The target, an SH3b domain-containing protein from Acidaminococcus: MIMALTALFTVMGSTFLPRLEAAALTTEQRYHQSRIVMMTTQDNAVLLAEPNKDALVMGYYPKGTLFVPINQSRNETEGKTYNLVIRFDGAVGWLVSDTVVLGKR

The starting design, an 87-residue minibinder: DEPFPKREAIQLVITALINMLKNGIYSRHILESLIEFLKKIFADNPPDSRILRRLVERLESPPDNDDDAIRRDIKRLIDFLEDILRR

Folding the sequences together gives this model.
Amino acid sequence: MIMALTALFTVMGSTFLPRLEAAALTTEQRYHQSRIVMMTTQDNAVLLAEPNKDALVMGYYPKGTLFVPINQSRNETEGKTYNLVIRFDGAVGWLVSDTVVLGKR
Amino acid sequence: DEPFPKREAIQLVITALINMLKNGIYSRHILESLIEFLKKIFADNPPDSRILRRLVERLESPPDNDDDAIRRDIKRLIDFLEDILRR
Repeated sequence: MIMALTALFTVMGSTFLPRLEAAALTTEQRYHQSRIVMMTTQDNAVLLAEPNKDALVMGYYPKGTLFVPINQSRNETEGKTYNLVIRFDGAVGWLVSDTVVLGKR
Repeated sequence: DEPFPKREAIQLVITALINMLKNGIYSRHILESLIEFLKKIFADNPPDSRILRRLVERLESPPDNDDDAIRRDIKRLIDFLEDILRR
């Protein structure tokens, strides 16, 4: 029923896909009713395949992009914490804590 | 705080798994974390999670280059989750 995340028909920066992903728009609206989200605080926030600075880059995201945080990992060598996040469009990967803040809607 | 709605959480995981199949990138850290997230979603009404246990066992084994096995398990997990959403 709600099978895919898409470019939100105007929903907050998740829009890469055709309009027939109206279900994904509805899903992102429900995200905004979720109590826990994570938002990027800088442009070109880097989504990584592993929780370290040398990992394969999965993508770049503008400031204000919303993610669902699902886990954390501490990189002791870097002295940094990474957050595993998922987007409505299916992007999944690690964001370093320096580039995000936690929020509630 | 209110919990994340189960159906939306399941859809998120489905979409992430589909994206992994499209990209062909099967990070152990990401897969393990998705499984842990699913376990939290289902904690108060756990389904038969044989496919989750199988995928965990594969991830705990020494890595081999059998991407076909991981792809099959991911596809089975997607089918399982989609079936849950249809109920």

The site lay mostly on the target's strands and adjoining loops. From binder helix 1, Leu12 rested on target Val68, Ile86 and Phe88, and Ala16 on target Val92. In the following loop, binder Ile25 covered target Leu56 and Met58. From helix 2, binder Ile30 met target Ala49 and Val92, and Phe37 met target Ile70. Polar target residues, including Glu50 and Asn71, accompanied this largely hydrophobic surface.

Every structure, gain, loss and neutral result here is a computational estimate, not a measurement.

## Design 1: I25N, I30K, S33N

Together, I25N, I30K and S33N were predicted to be strongly deleterious, and no reliable bound pose emerged. Both binder isoleucines had covered hydrophobic surface, which asparagine and charged lysine would probably suit poorly. Binder Ser33 had hydrogen-bonded to target Asn71, so any of the edits could have contributed. The start remained the working design.

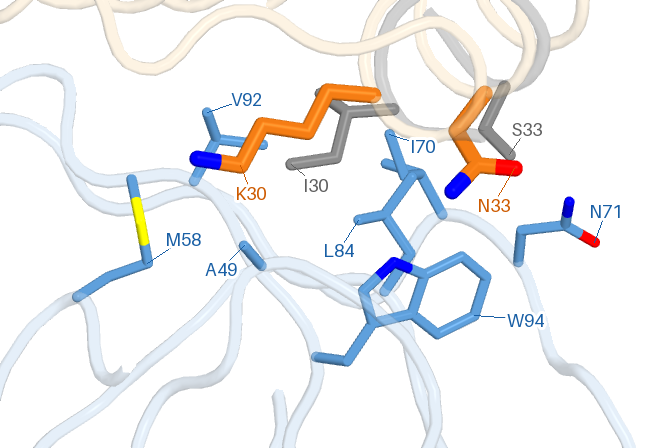
I30K and S33N laid onto the earlier pose near target Ala49, Asn71 and Val92, with old side chains gray, new ones orange and target residues blue. Dashes in these pictures mark polar contacts in a single prediction; the description keeps to bonds found in a majority of the models.

## Design 2: E8S, Q11N, S33E

The prediction for E8S, Q11N and S33E was severely deleterious. The binder could not be placed with confidence. Of the replaced residues only Ser33 had a steady target contact, so crowding by the longer, charged glutamate near target Asn71 was a plausible cause.

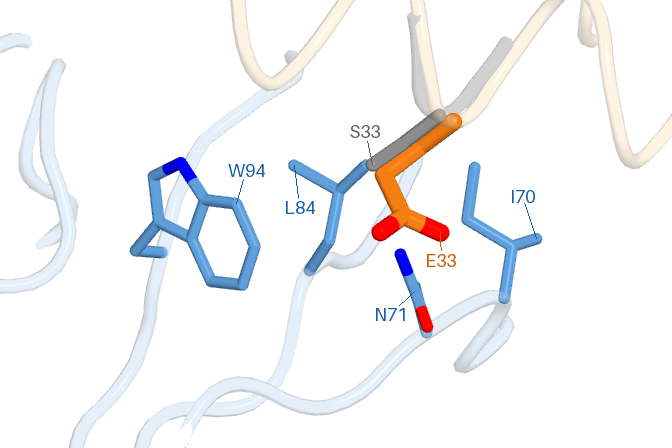
S33E laid onto the earlier pose beside target Ile70, Asn71, Leu84 and Trp94.

## Design 3: E2P, K6E, K40Q

E2P, K6E and K40Q were predicted to be beneficial and entered the working design. None of the old residues had held a steady contact. Now binder Glu6 formed a salt bridge with target Arg30, Pro2 grazed target Tyr31, and Gln40 rested against target Leu17.

The pose shifted, adding salt bridges from binder Glu8 and Asp44 to target Arg105 and Arg30, respectively, while binder Asn19 lost its hydrogen bond to the target Gly90 backbone. Better charge matching may explain the gain, although no edit was isolated.

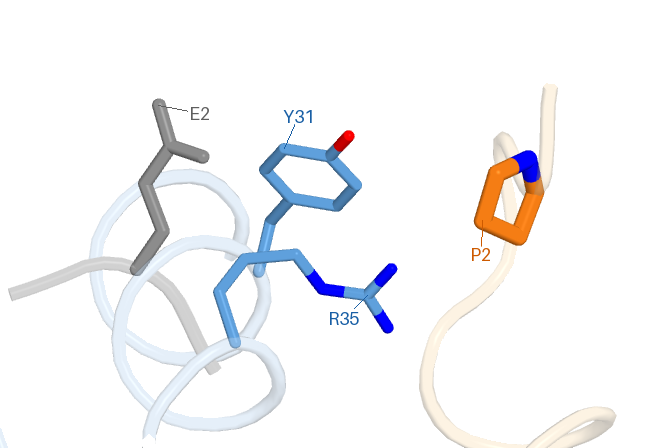
E2P near target Tyr31 and Arg35, with the old binder laid onto the new pose.

## Design 4: H29S

On its own, H29S was predicted to be beneficial, and it was carried forward. In helix 2, histidine had hydrogen-bonded to target Glu50 and leaned on Glu50, Pro51 and Trp94. Serine kept the Glu50 bond and Trp94 packing, and added hydrogen bonds to Trp94 and the target Ala49 backbone. Binder Ile30 also reached target Gly93. The small hydroxyl side chain probably fitted among these partners better than a ring could.

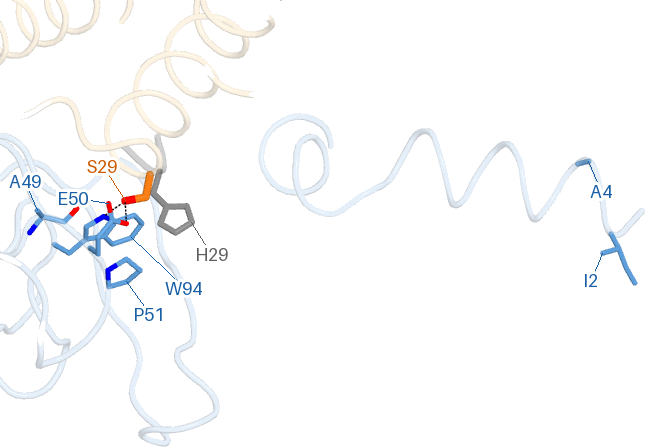
H29S beside target Ala49, Glu50, Pro51 and Trp94.

## Design 5: S29D, F37M, Q40F

Combining S29D, F37M and Q40F gave a strongly deleterious prediction, with no dependable pose. Aspartate cannot donate hydrogen bonds as serine does, and it may have been repelled by target Glu50. The binder also lost its aromatic ring against target Ile70, so the cause remained ambiguous.

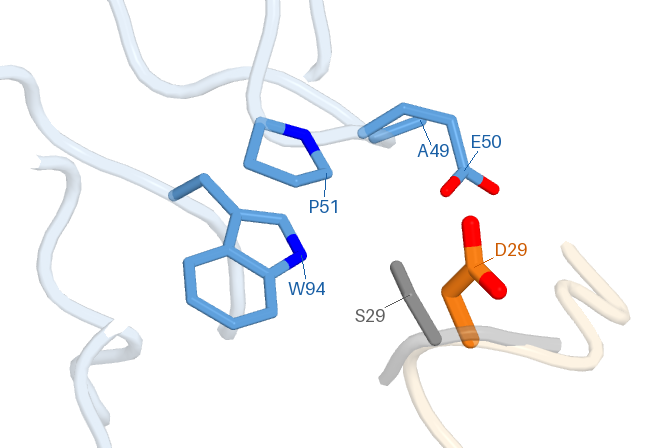
S29D laid onto the earlier pose near target Ala49, Glu50 and Trp94.

## Design 6: L34Y

The single edit L34Y was predicted to be highly deleterious. Binder Leu34 had only brushed target Ile70 and Ile86, yet tyrosine left no convincing complex. A light contact need not mean spare room: the larger ring and its hydroxyl probably did not fit this hydrophobic spot.

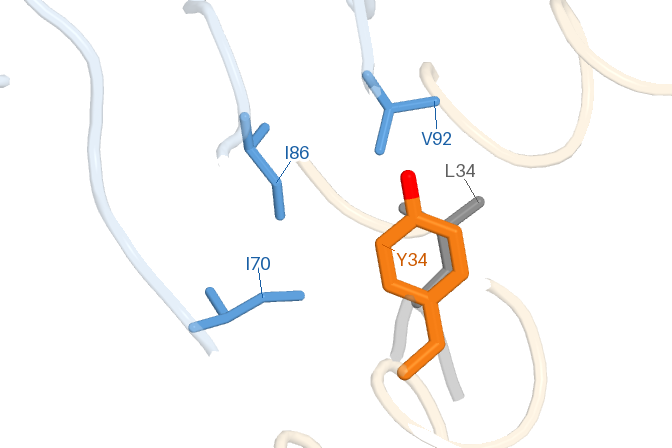
L34Y beside target Ile70, Ile86 and Val92.

## Design 7: D68E

D68E was predicted to be neutral and was not kept. This helix 4 edit preserved the charge, and neither side chain engaged the target consistently.

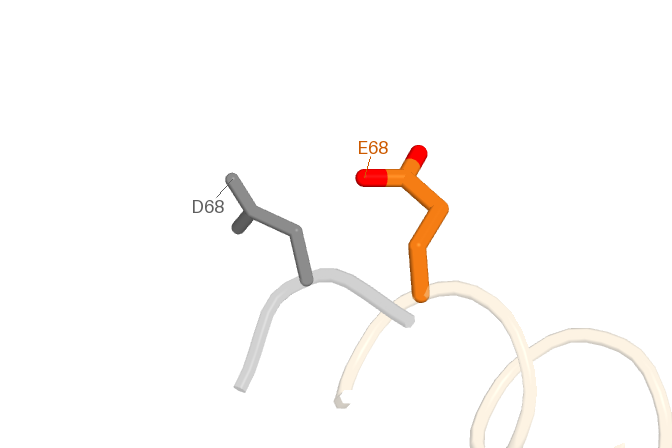
D68E, with no target residue close enough to draw.

## Design 8: N23L, I30V, L34R

For N23L, I30V and L34R, the predicted effect was severely deleterious. No trustworthy pose remained. Binder Ile30 had fitted against target Ala49, Leu84, Val92 and Gly93, a space valine might underfill, while arginine would bring bulk and charge toward target Ile70 and Ile86. Binder Asn23 had only skimmed target Met58, making its replacement a less obvious cause.

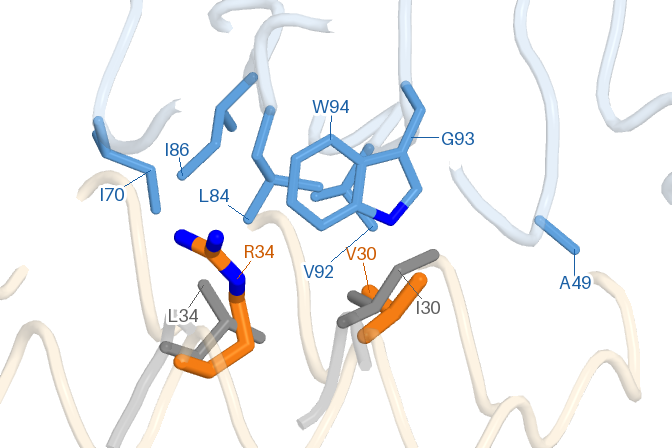
I30V and L34R laid onto the earlier pose near target Ala49, Ile70, Ile86 and Val92.

## Design 9: F4E, L34I, L77N

F4E, L34I and L77N were predicted to be strongly deleterious as a group. Binder position 4 lost its slight contact with target Tyr31, Ile34 touched the target only lightly, and position 77 stayed unengaged. In a shifted pose, binder Leu12 left target Val68, Ile25 left target Leu56, and the Glu8 salt bridge broke. These losses apparently outweighed the restored hydrogen bond from binder Asn19.

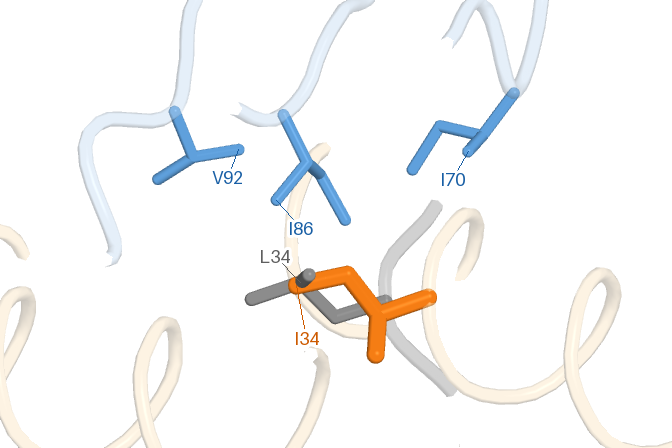
L34I beside target Ile70, Ile86 and Val92.

## Design 10: A16R, K39G, Q40R

With A16R, K39G and Q40R, the prediction was highly deleterious and the pose uncertain. Binder Ala16 had nestled against target Ile86 and Val92, probably leaving little room for arginine. The other positions lacked steady contacts, though glycine might have weakened helix 2.

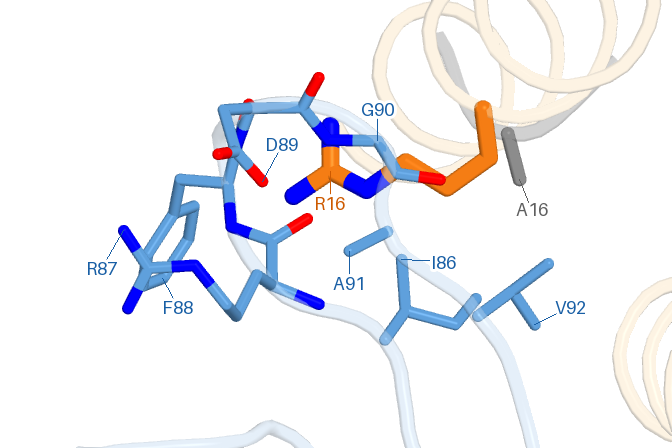
A16R laid onto the earlier pose near target Ile86, Phe88 and Val92.

## Design 11: M20Y, S27V, Q40E

The edits M20Y, S27V and Q40E were predicted to be severely deleterious. Binder Ser27 had hydrogen-bonded to target Glu50 and the Ala49 backbone, which valine's side chain cannot do. The pose moved, binder Ser29 lost its bonds to target Glu50 and Trp94, and binder positions 16 and 20 lost touch with target Val92. Removing the loop hydroxyl may have unsettled the polar network, although tyrosine's bulk could also have mattered.

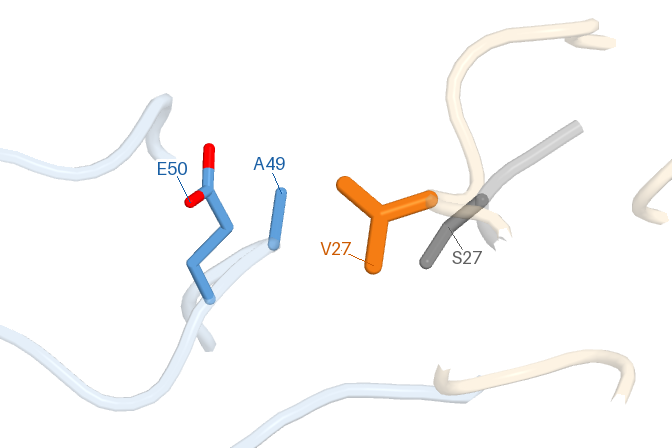
S27V near target Ala49 and Glu50, with the old binder laid onto the new pose.

## Design 12: S33D, I41Y, A43D

S33D, I41Y and A43D drew a strongly deleterious prediction. Binder Asp33 still met target Leu84 but lacked the hydrogen bond to Asn71, and neither of the other new residues held a contact. As the binder shifted, Leu12 left target Val68, Thr15 left target Asp89, and the Glu8 salt bridge broke. As in design 2, a larger, charged residue at position 33 may have fitted poorly.

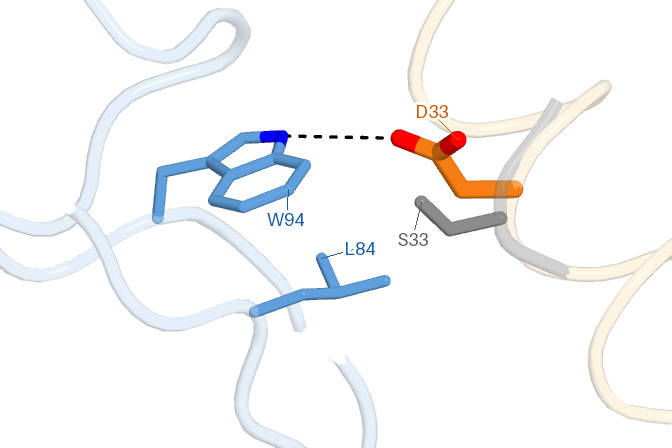
S33D near target Leu84 and Trp94, with the old binder laid onto the new pose.

## Design 13: F4I, A16K, Q40L

Introducing F4I, A16K and Q40L was predicted to be highly deleterious. No credible pose was found. Binder Phe4 and Gln40 had made little or no contact, so the likeliest explanation was another long, charged side chain replacing Ala16 against target Ile86 and Val92.

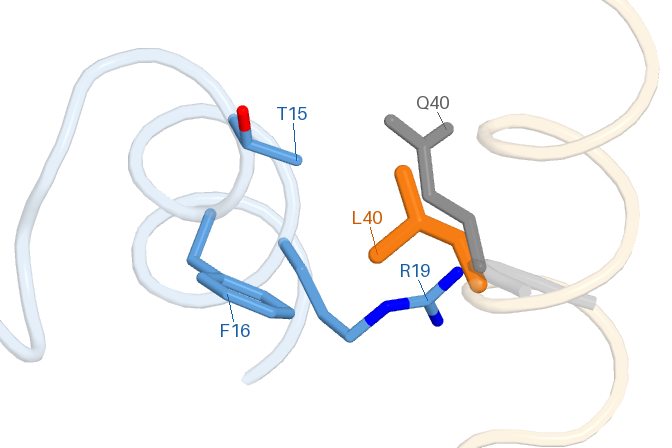
Q40L laid onto the earlier pose near target Thr15, Phe16 and Arg19.

## Design 14: T15K, S33G, D83E

The combination of T15K, S33G and D83E was predicted to be beneficial and joined the working design. Binder Thr15 had rested on target Asp89 and Gly90, whereas Lys15 hydrogen-bonded to the target Phe88 backbone. Binder Gly33 gave up the bond to target Asn71, but Leu34 now settled onto target Ile70. Binder Glu83 had no steady partner.

The Ser33 hydrogen bond was therefore dispensable in this setting. Glycine may have let helix 2 sit closer, though its effect could not be separated from that of the other edits.

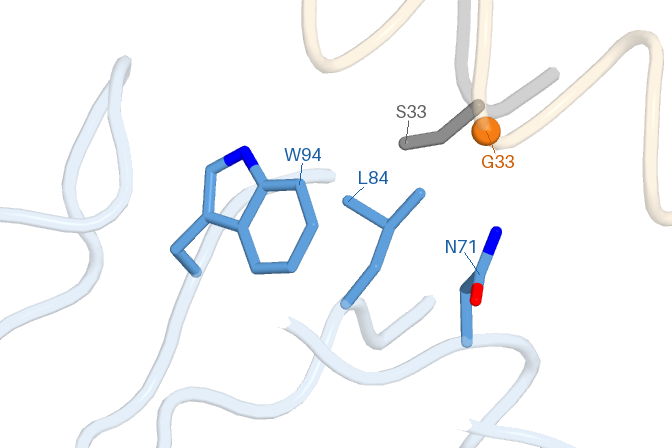
S33G beside target Asn71, Leu84 and Trp94.

## Design 15: M20R, E32M, F37Y

M20R, E32M and F37Y were jointly predicted to be strongly deleterious. Binder Arg20 pressed on target Val92, which methionine had only grazed, while Tyr37 stayed on target Ile70 and Met32 found no steady partner. The pose shifted and gained some contacts, but binder Leu12 left target Val68. Binder Glu6 and Glu8 also lost their salt bridges, by then to target Arg30 and Arg35, which may help explain the decline.

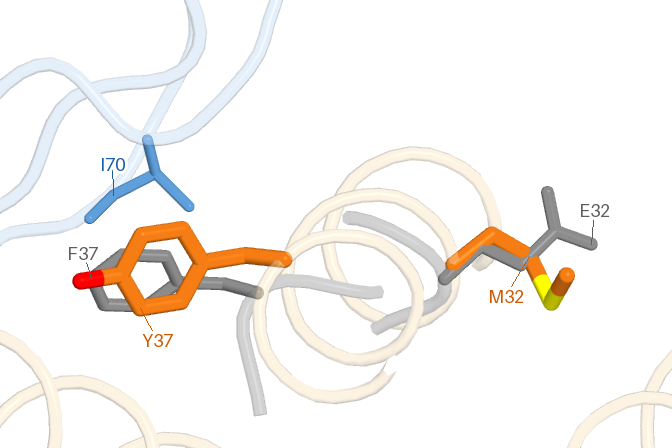
F37Y and E32M, shown with target Ile70.

## Design 16: A43E

For A43E the prediction was neutral, and the working design stayed unchanged. Neither residue at this binder loop position made a lasting target contact.

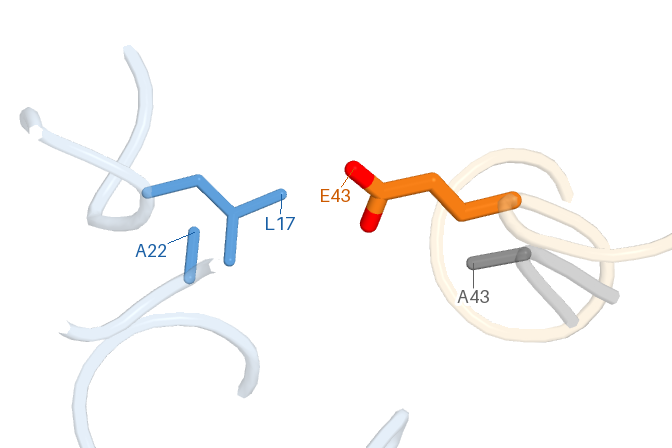
A43E near target Leu17 and Ala22.

## Design 17: F37Y

Tested alone, F37Y was predicted to be neutral and was not adopted. Either ring lay against target Ile70, so the hydroxyl seemed tolerated. This pointed to M20R, E32M or a combined effect as the trouble in design 15.

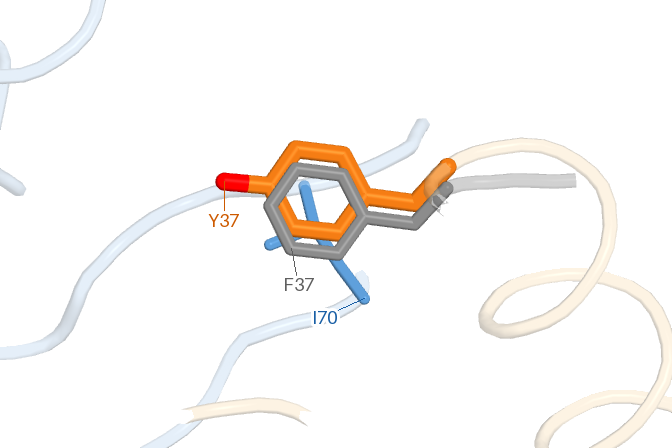
F37Y beside target Ile70.

## Design 18: P2A

P2A had a neutral predicted effect, so proline stayed. Neither residue contacted the target steadily at this stage, suggesting that the proline introduced in design 3 was not itself essential.

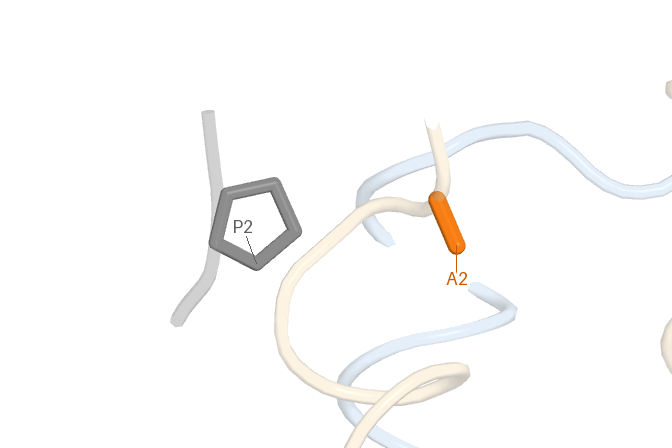
P2A with the old binder laid onto the new pose and no target residue close enough to draw.

## Design 19: P3D, M20R, L34I

Together, P3D, M20R and L34I were predicted to be severely deleterious. Binder Asp3 made no steady contact, Arg20 lay against target Gly90 and Val92, and Ile34 merely brushed target Ile70. The pose moved, and despite new helix 1 contacts, the binder lost the Glu6 and Glu8 salt bridges and Leu12's contact with target Val68. Both M20R and L34I had appeared in earlier shifted, deleterious designs, so either could have been responsible.

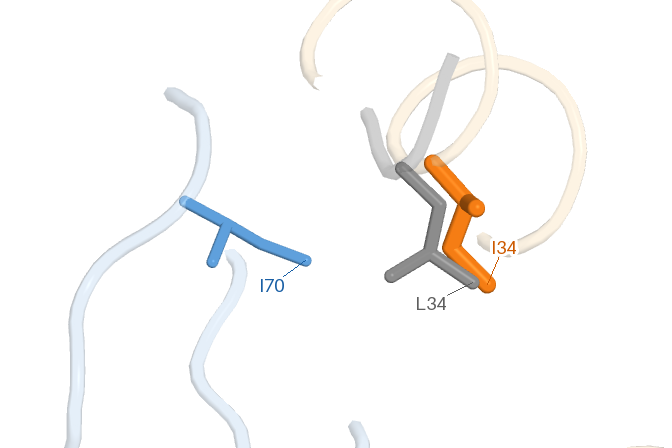
L34I near target Ile70, with the old binder laid onto the new pose.

## The final design

Design 14 was the best overall, carrying E2P, K6E, T15K, H29S, S33G, K40Q and D83E. Relative to the start, these edits were predicted to be strongly beneficial, and the interface was modelled with confidence.

Its sequence: DPPFPEREAIQLVIKALINMLKNGIYSRSILEGLIEFLKQIFADNPPDSRILRRLVERLESPPDNDDDAIRRDIKRLIDFLEEILRR

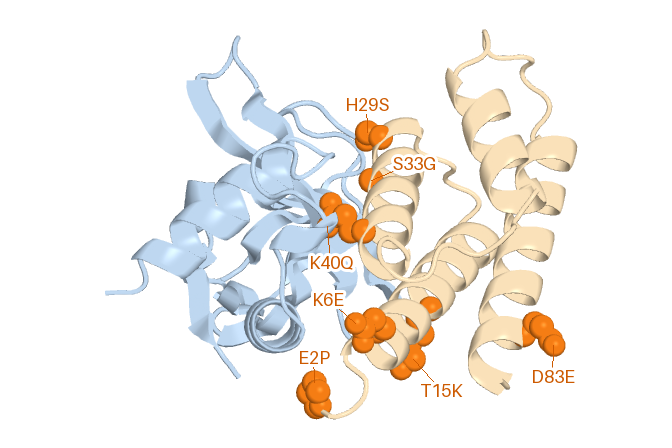
The whole final complex, with the target pale blue, the binder pale orange and side chains that differ from the start as orange spheres.

The predictions favored a hydrophobic binder face: Leu12 on target Val68, Ile86 and Phe88, Ile25 on target Leu56 and Met58, and Ile30 on target Ala49, Leu84, Val92 and Gly93. Target Ile70 was best covered by binder Leu34 and a ring at position 37, either phenylalanine or tyrosine. Small residues appeared to suit binder positions 16 and 33.

Around that face, they favored binder Ser27 and Ser29 hydrogen-bonding to target Ala49 and Glu50, with Ser29 also reaching target Trp94. Binder Lys15 bonded to the target Phe88 backbone, and acidic residues at binder positions 6, 8 and 44 paired with target Arg30 and Arg35.

The clearest thing to avoid was tyrosine at binder position 34. On the weaker evidence of combined edits, the predictions also disfavored isoleucine or arginine there, long positive side chains at 16 or 20, residues larger than serine at 33, and replacing the serines at 27 and 29 or the isoleucines at 25 and 30.